The target is the bacterial ascorbate-specific PTS system EIIA component: MSGIISYLKENKTVLLQQQAASWQDAVKLGTDMLVEKGDIEPSYFESIIEKSREMGLYFILGPGMAMPHARPEDGVNSNSFALVTLKDPINFGDADNDPIDLLVTFAVKDAKFQNEVAIVQIVTLLDEEDLVERLRKATKWSDIESILNDLEGLIENE

The starting design is a 65-residue minibinder: MELLMRALIGGGPPRLSPKNYRRFARRVEELAADPDLTPEEVAAEAQEFQEELLREDEEEARRRR

Computed backbone of the complex, before any changes:
Amino acid sequence: MSGIISYLKENKTVLLQQQAASWQDAVKLGTDMLVEKGDIEPSYFESIIEKSREMGLYFILGPGMAMPHARPEDGVNSNSFALVTLKDPINFGDADNDPIDLLVTFAVKDAKFQNEVAIVQIVTLLDEEDLVERLRKATKWSDIESILNDLEGLIENE
Amino acid sequence: MELLMRALIGGGPPRLSPKNYRRFARRVEELAADPDLTPEEVAAEAQEFQEELLREDEEEARRRR
């Protein structure tokens, strides 16, 4: 199985109930895990910041939820995903959706995989109120594994 | 569907010109409003249009060199 479920189960790139002083620090929590795995270059994070300055916070999806990402050519070595939840939600500067406490980072090697696989899977997760509530309350890996198993069932039925 | 629309629009801009980004966003909104399309169909159609717009931008850039 390709995509967010298999990557997270294998790599456990998950940081739960974190604290961050700024939205940039919150985003960096996710990208640093992927840099450590060798799946992205440090420049990927810088690209997210730069694009946000040019376009605004393009990766804010809805109340409390963000999906940090940049382009495949911005230093992606392998398709990769990270999950970060914040104990204390922080303001990114999006009045309709602040404060943010749930960040799903992706880095993918091509736009087709991005649009047809990665985004669809992430949205399937984030559109499920039960799964989002469980994500926000999660404190340990077994909580995440249970959520990922349920997500796998939803994806296979679709 | 609104979440998918937002995610696709946010995912599309890195290489598109401002003009073509607006066209892409409008197209995704139209696809998301179509009751006959599944999320997977919306994503596939958006991807196809994004590729078309990227080709337009690359061709335009080439002509200006």
């Amino acid at each position: 199985m390709s995509g967010i479920i298999s990557y997270l189960k294998e790599n456990k790139t998950v940081l739960l109930q974190q604290q961050a002083a700024s939205w940039q620090d919150a985003v960096k929590l996710g990208t640093d895990m992927l840099v450590e795995k060798g799946d992205i270059e440090p420049s990927y994070f810088e690209s997210i910041i730069e694009k946000s300055r040019e376009m605004g916070l393009y990766f804010i999806l809805g109340p409390g939820m963000a999906m940090p990402h940049a382009r495949p050519e911005d230093g992606v070595n392998s398709n990769s995903f990270a999950l970060v939840t914040l104990k204390d939600p922080i303001n990114f500067g999006d009045a309709d959706n602040d404060p943010i406490d749930l960040l799903v980072t992706f880095a993918v090697k091509d736009a087709k995989f991005q649009n047809e696989v990665a985004i669809v899977q992430i949205v399937t997760l984030l559109d499920e109120e039960d799964l989002v509530e469980r994500l926000r309350k999660a404190t340990k890996w077994s909580d995440i594994e249970s959520i990922l198993n349920d997500l796998e069932g939803l994806i296979e039925n679709e | 569907m609104e979440l998918l629309m937002r995610a696709l629009i946010g995912g599309g801009p890195p290489r598109l010109s401002p003009k073509n980004y607006r066209r892409f966003a409008r197209r995704v909104e139209e696809l998301a409003a179509d009751p006959d399309l599944t999320p997977e169909e919306v994503a596939a159609e958006a991807q196809e249009f994004q590729e078309e717009l990227l080709r337009e931008d690359e061709e335009e850039a080439r002509r200006r060199r």

The site on the target combines a hydrophobic patch (L61, M65, M67, I119, V123, L126), loops carrying Y58, H69 and R71, and a polar helical stretch (K112, Q114, N115, E116). The binder meets it mainly with helices 1 and 3. All structures and binding effects here are computed rather than measured. Each variant is compared with its parent, the best design so far.

Binder A44, in helix 3, grazes target E116. Is predicted binding lower or higher after A44→S? Neither; it is essentially the same, and the parent stays. Serine also just grazes E116, so its hydroxyl seems to add little.

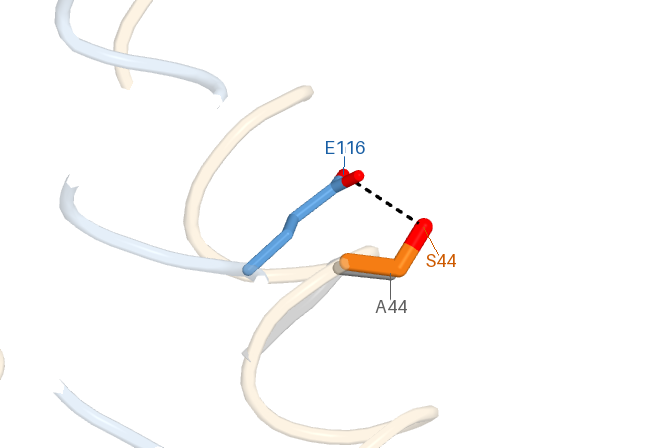
A44→S beside target E116, with the old side chain gray, the new one orange and target residues blue. Only one of the repeated predictions is pictured each time, with dashes for its possible hydrogen bonds; some don't hold up in repeat predictions, and the text doesn't count them.

Binder A7, in helix 1, lightly contacts target L61, M67, I119 and V123. Will the target be bound less tightly after A7→V? Yes, much less tightly in the prediction. No reliable complex emerges, perhaps because branched valine needs more room than the patch allows.

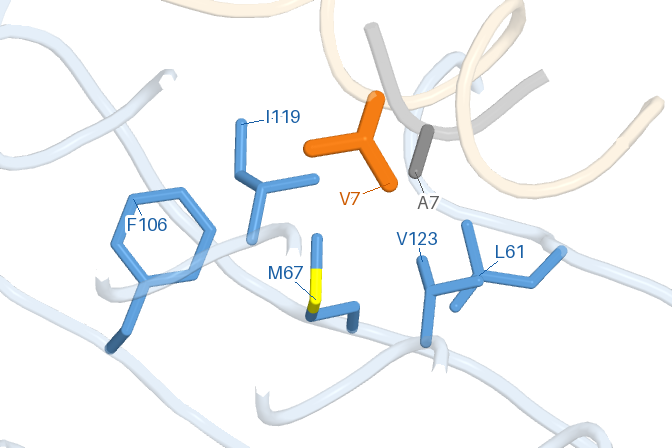
A7→V among target L61, M67, I119 and V123.

Binder R6 hydrogen-bonds to the backbone of target L61, and Y21 in binder helix 2 brushes target M55. Could R6→H + Y21→L give a tighter hold? No, the predicted hold is far looser, and the binder's placement is uncertain. Histidine may be too short to reach that backbone, but neither substitution is tested alone.

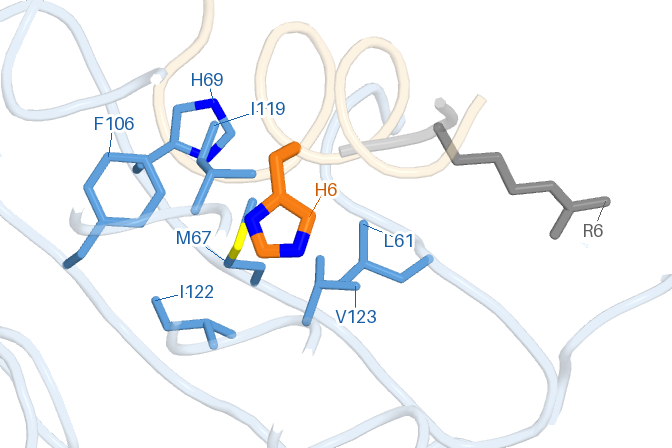
R6→H, laid onto the parent's pose, near target L61, M67 and H69.

Binder A7 rests its methyl group lightly against the target's hydrophobic patch. Does A7→G lose or gain affinity? It is predicted to lose a great deal, with no dependable binding arrangement. Glycine removes the methyl and may also loosen the helix.

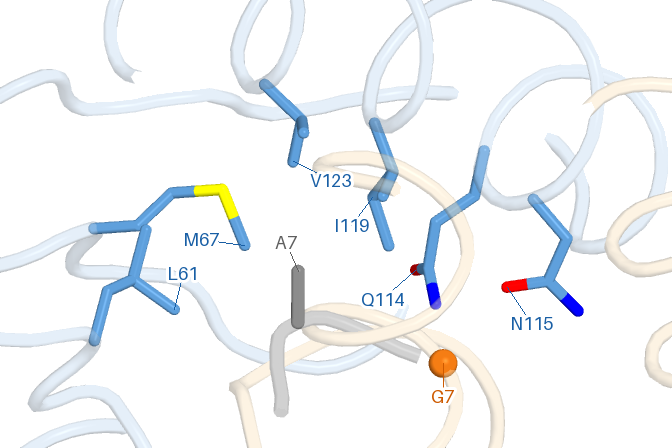
A7→G, laid onto the parent's pose, near target L61, M67, I119 and V123.

Binder P14 lies against target R71. Which binds more strongly, P14→N or the parent? Neither; they look equivalent in the prediction, and proline stays. Asparagine skims target K51, M55 and R71, suggesting that the proline ring is dispensable here.

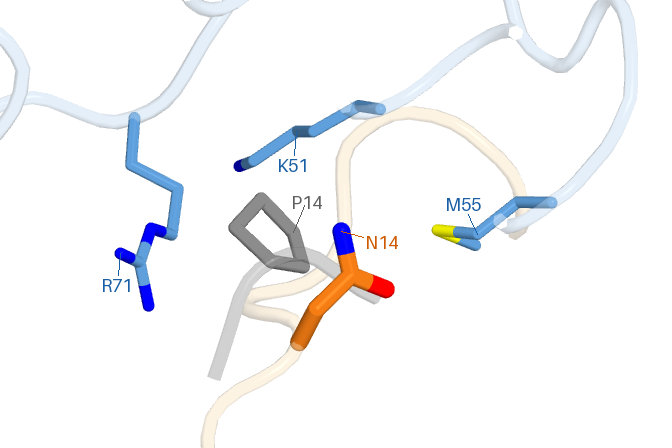
P14→N with target K51, M55 and R71.

Binder G12 has no steady target contact, while E40 in helix 3 sits against the like-charged target E158. Is predicted binding lower or higher after G12→A + E40→K? Much higher, and this variant becomes the parent. A12 still lacks a steady contact and K40 only brushes E158, but binder P13 now meets target Y58, and binder R15 hydrogen-bonds to target Q114. Lysine may relieve charge repulsion and alanine may steady helix 1; their shares cannot be separated.

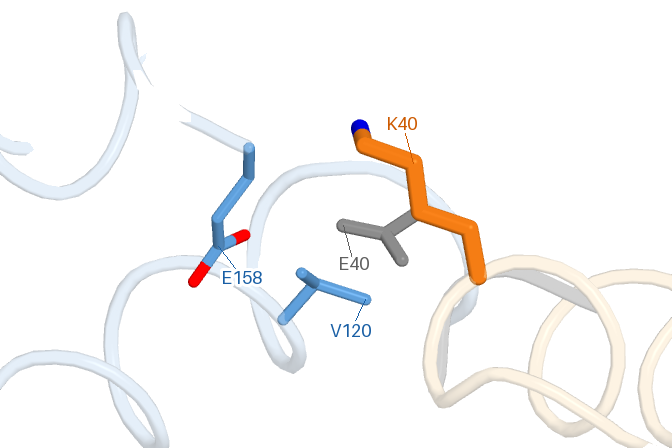
E40→K with target V120 and E158.

The backbone of binder G11 hydrogen-bonds to target H69 and Q114. Will the target be bound less tightly after G11→H? Yes, far less tightly, as modelled. Histidine lies against target Y58, F59 and H69, hydrogen-bonding to H69 and the Y58 backbone, and binder R6 gains packing with target L61. However, binder G10 loses its bond to H69, binder L3 and L4 lose target M65 and V123 respectively, and binder R15 nears the like-charged target R71. Accommodating the ring appears to shift helix 1.

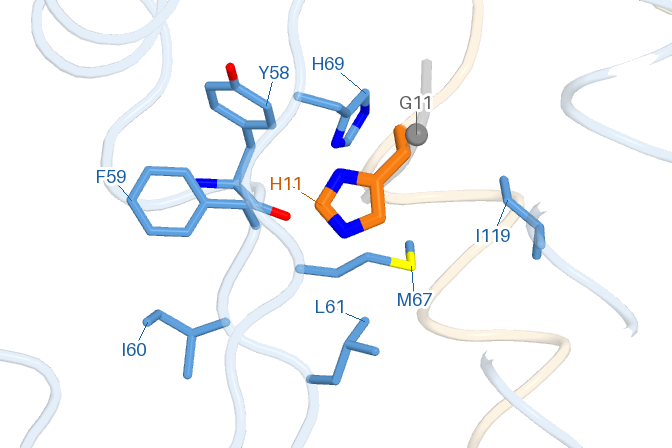
G11→H among target Y58, F59 and H69.

With binder G11 bonding through its backbone to target H69 and Q114, could G11→E tighten the hold? No, a much looser hold is predicted, without a well-defined complex. Together with the histidine result, this suggests that the close backbone approach leaves little space for a side chain.

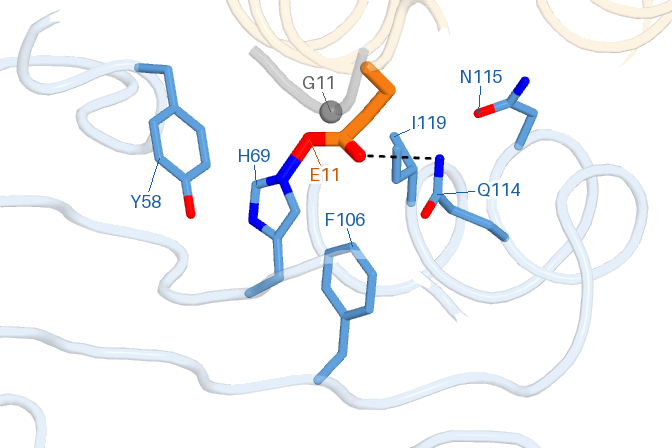
G11→E near target Y58, H69 and Q114.

Binder L3 nestles among target L61, M65, V123, L126 and D127, and binder Q50 hydrogen-bonds to target N115. Does L3→F + Q50→K lose or gain affinity? Computed affinity falls sharply, and no trustworthy placement is found. Phenylalanine may crowd the patch, or lysine may suit N115 poorly; either could be responsible.

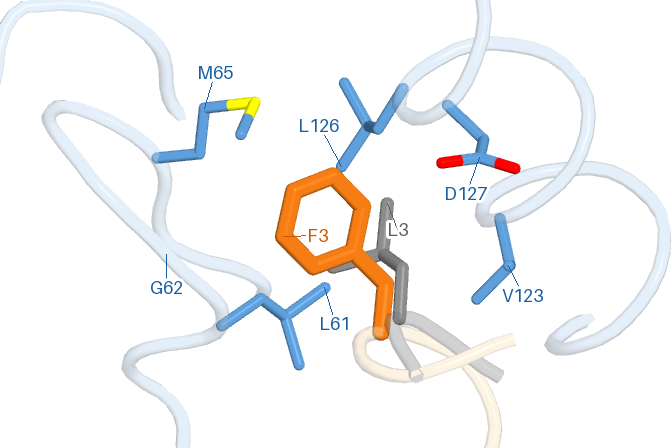
L3→F among target L61, M65, V123, L126 and D127.

Binder L4 contacts target V123, and the backbone of binder G10 hydrogen-bonds to target H69. Which binds more strongly, L4→Y + G10→M or the parent? The parent, by a wide predicted margin. The variant's position is unresolved. Added bulk at either site could keep helix 1 from settling onto the target.

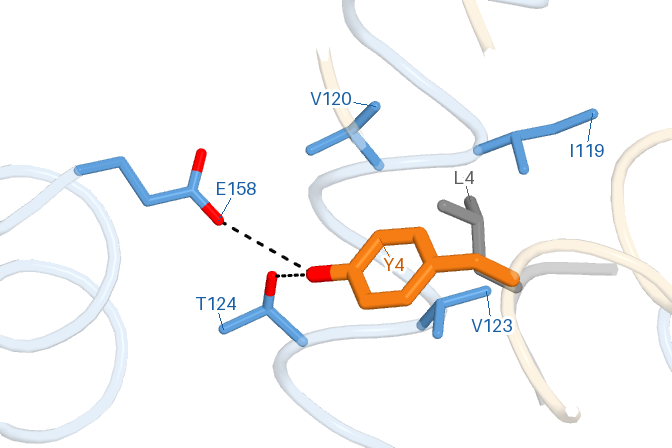
L4→Y near target I119, V120, V123 and T124.

Binder A7 sits just within reach of target L61, M67, I119 and V123. Is modelled binding lower or higher after A7→L? Much lower, with no reliable complex. Since valine, glycine and leucine all fare badly, alanine probably offers both the small size and the helical preference needed here.

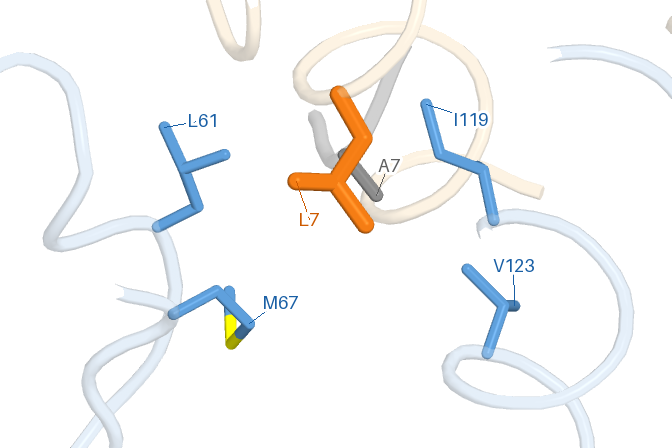
A7→L with target L61, M67, I119 and V123.

Binder L8 rests against target N115 and I119. Will the target be bound less tightly after L8→Y? Yes, binding is expected to be far weaker, and the new contacts are uncertain. The longer, rigid tyrosine may not fit where leucine does.

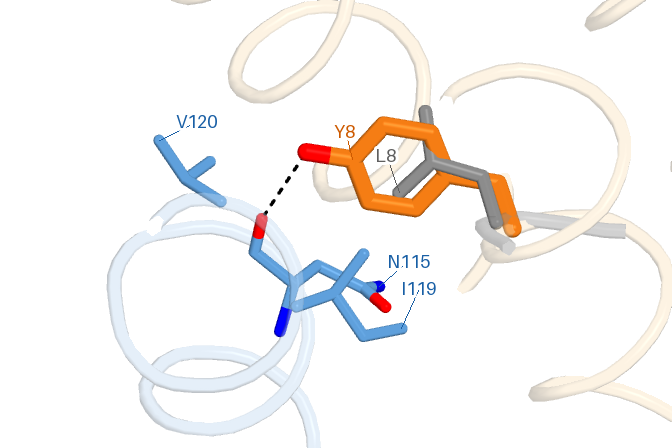
L8→Y with target N115, I119 and V120.

Binder A43, in helix 3, skims target N115, E116 and V120. Could A43→N give a tighter hold? No, the computed hold is much looser. Asparagine hydrogen-bonds to the N115 backbone, but binder L3, L4 and L8 lose packing with target M65, V123 and N115 respectively. The larger side chain may pry helix 1 away, costing more than the bond returns.

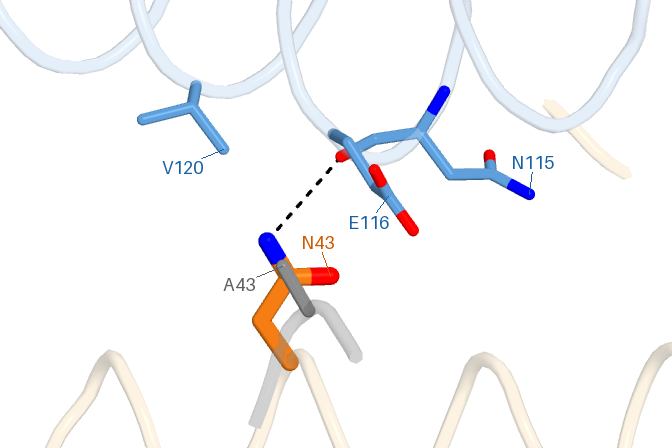
A43→N with target N115, E116 and V120.

Binder L4 leans on target V123. Does L4→K lose or gain affinity? It loses heavily in the prediction, with no dependable placement. As with the tyrosine-containing variant, a longer, more polar side chain probably suits this hydrophobic contact poorly.

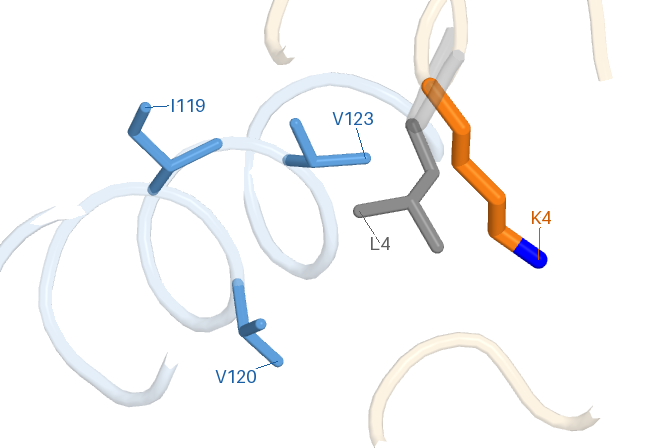
L4→K with target I119, V120 and V123.

Binder P13 lies against target M55 and Y58. Which binds more strongly, P13→A or the parent? The variant is predicted to be far stronger and becomes the parent. Alanine touches the same residues, while binder R15 loses its bond to target Q114, so the contacts do not explain the gain. Replacing proline may let helix 1 adopt a more favorable backbone shape.

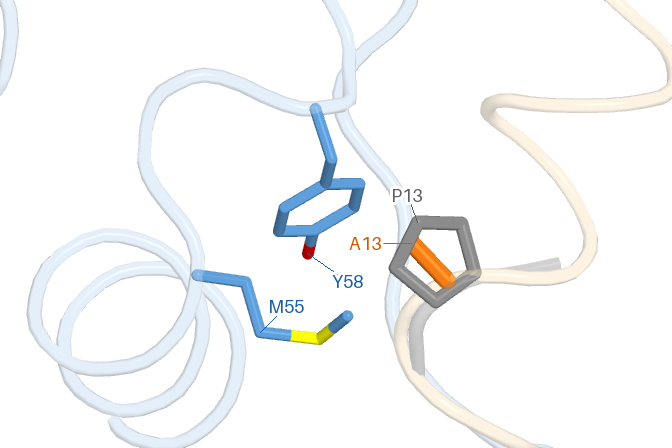
P13→A with target M55 and Y58.

Binder Q47, in helix 3, contacts target A111, K112 and E116 and hydrogen-bonds to N115. Is predicted binding lower or higher after Q47→N? Higher, and the substitution is kept. Asparagine fits against target K112, N115 and E116, hydrogen-bonding to N115, E116 and the K112 backbone. The shorter amide seems better placed on this polar stretch, although binder Q50 loses its bond to N115 and binder L3 loses target M65.

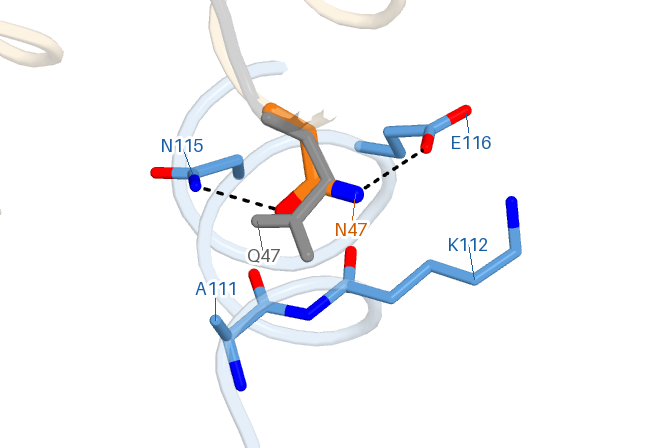
Q47→N with target A111, K112, N115 and E116.

The best design overall carries G12→A + P13→A + E40→K + Q47→N and is predicted to bind far better than the start, with a confidently modelled interface: MELLMRALIGGAAPRLSPKNYRRFARRVEELAADPDLTPKEVAAEANEFQEELLREDEEEARRRR

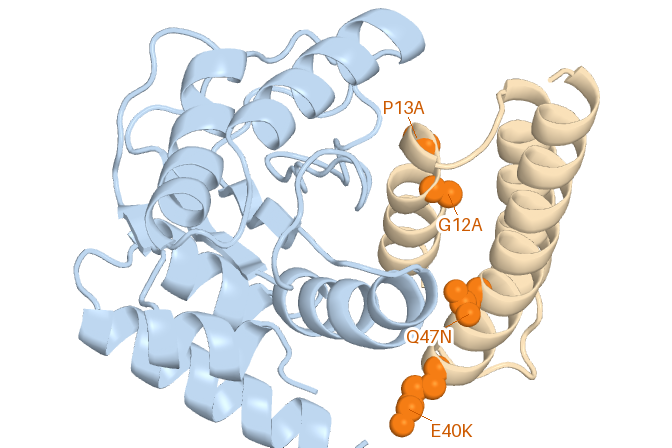
The final complex, with the target pale blue, the binder pale orange and side chains that differ from the start as orange spheres.

The predictions favor a binder whose first helix fits closely onto the target's hydrophobic patch. Leucines at binder positions 3, 4 and 8 together cover target L61, I119, V123 and L126, and alanine is preferred at 7. Binder R6 bonds to the target L61 backbone, while glycines at 10 and 11 bring the binder's own backbone to target H69 and Q114. The evidence for keeping L3, R6 and G10 comes only from paired substitutions.

Around this core, the predictions favor alanine at binder position 13, against target M55 and Y58, and asparagine at 47, against target K112, N115 and E116. Binder A12 and K40 are favored as a pair, which removes an acid beside target E158. Binder positions 14 and 44 tolerate the small polar replacements tried. The changes to avoid are extra bulk at binder positions 7, 8, 11 and 43, glycine at 7 and lysine at 4. A new hydrogen bond is not expected to help if it disturbs the packing of helix 1.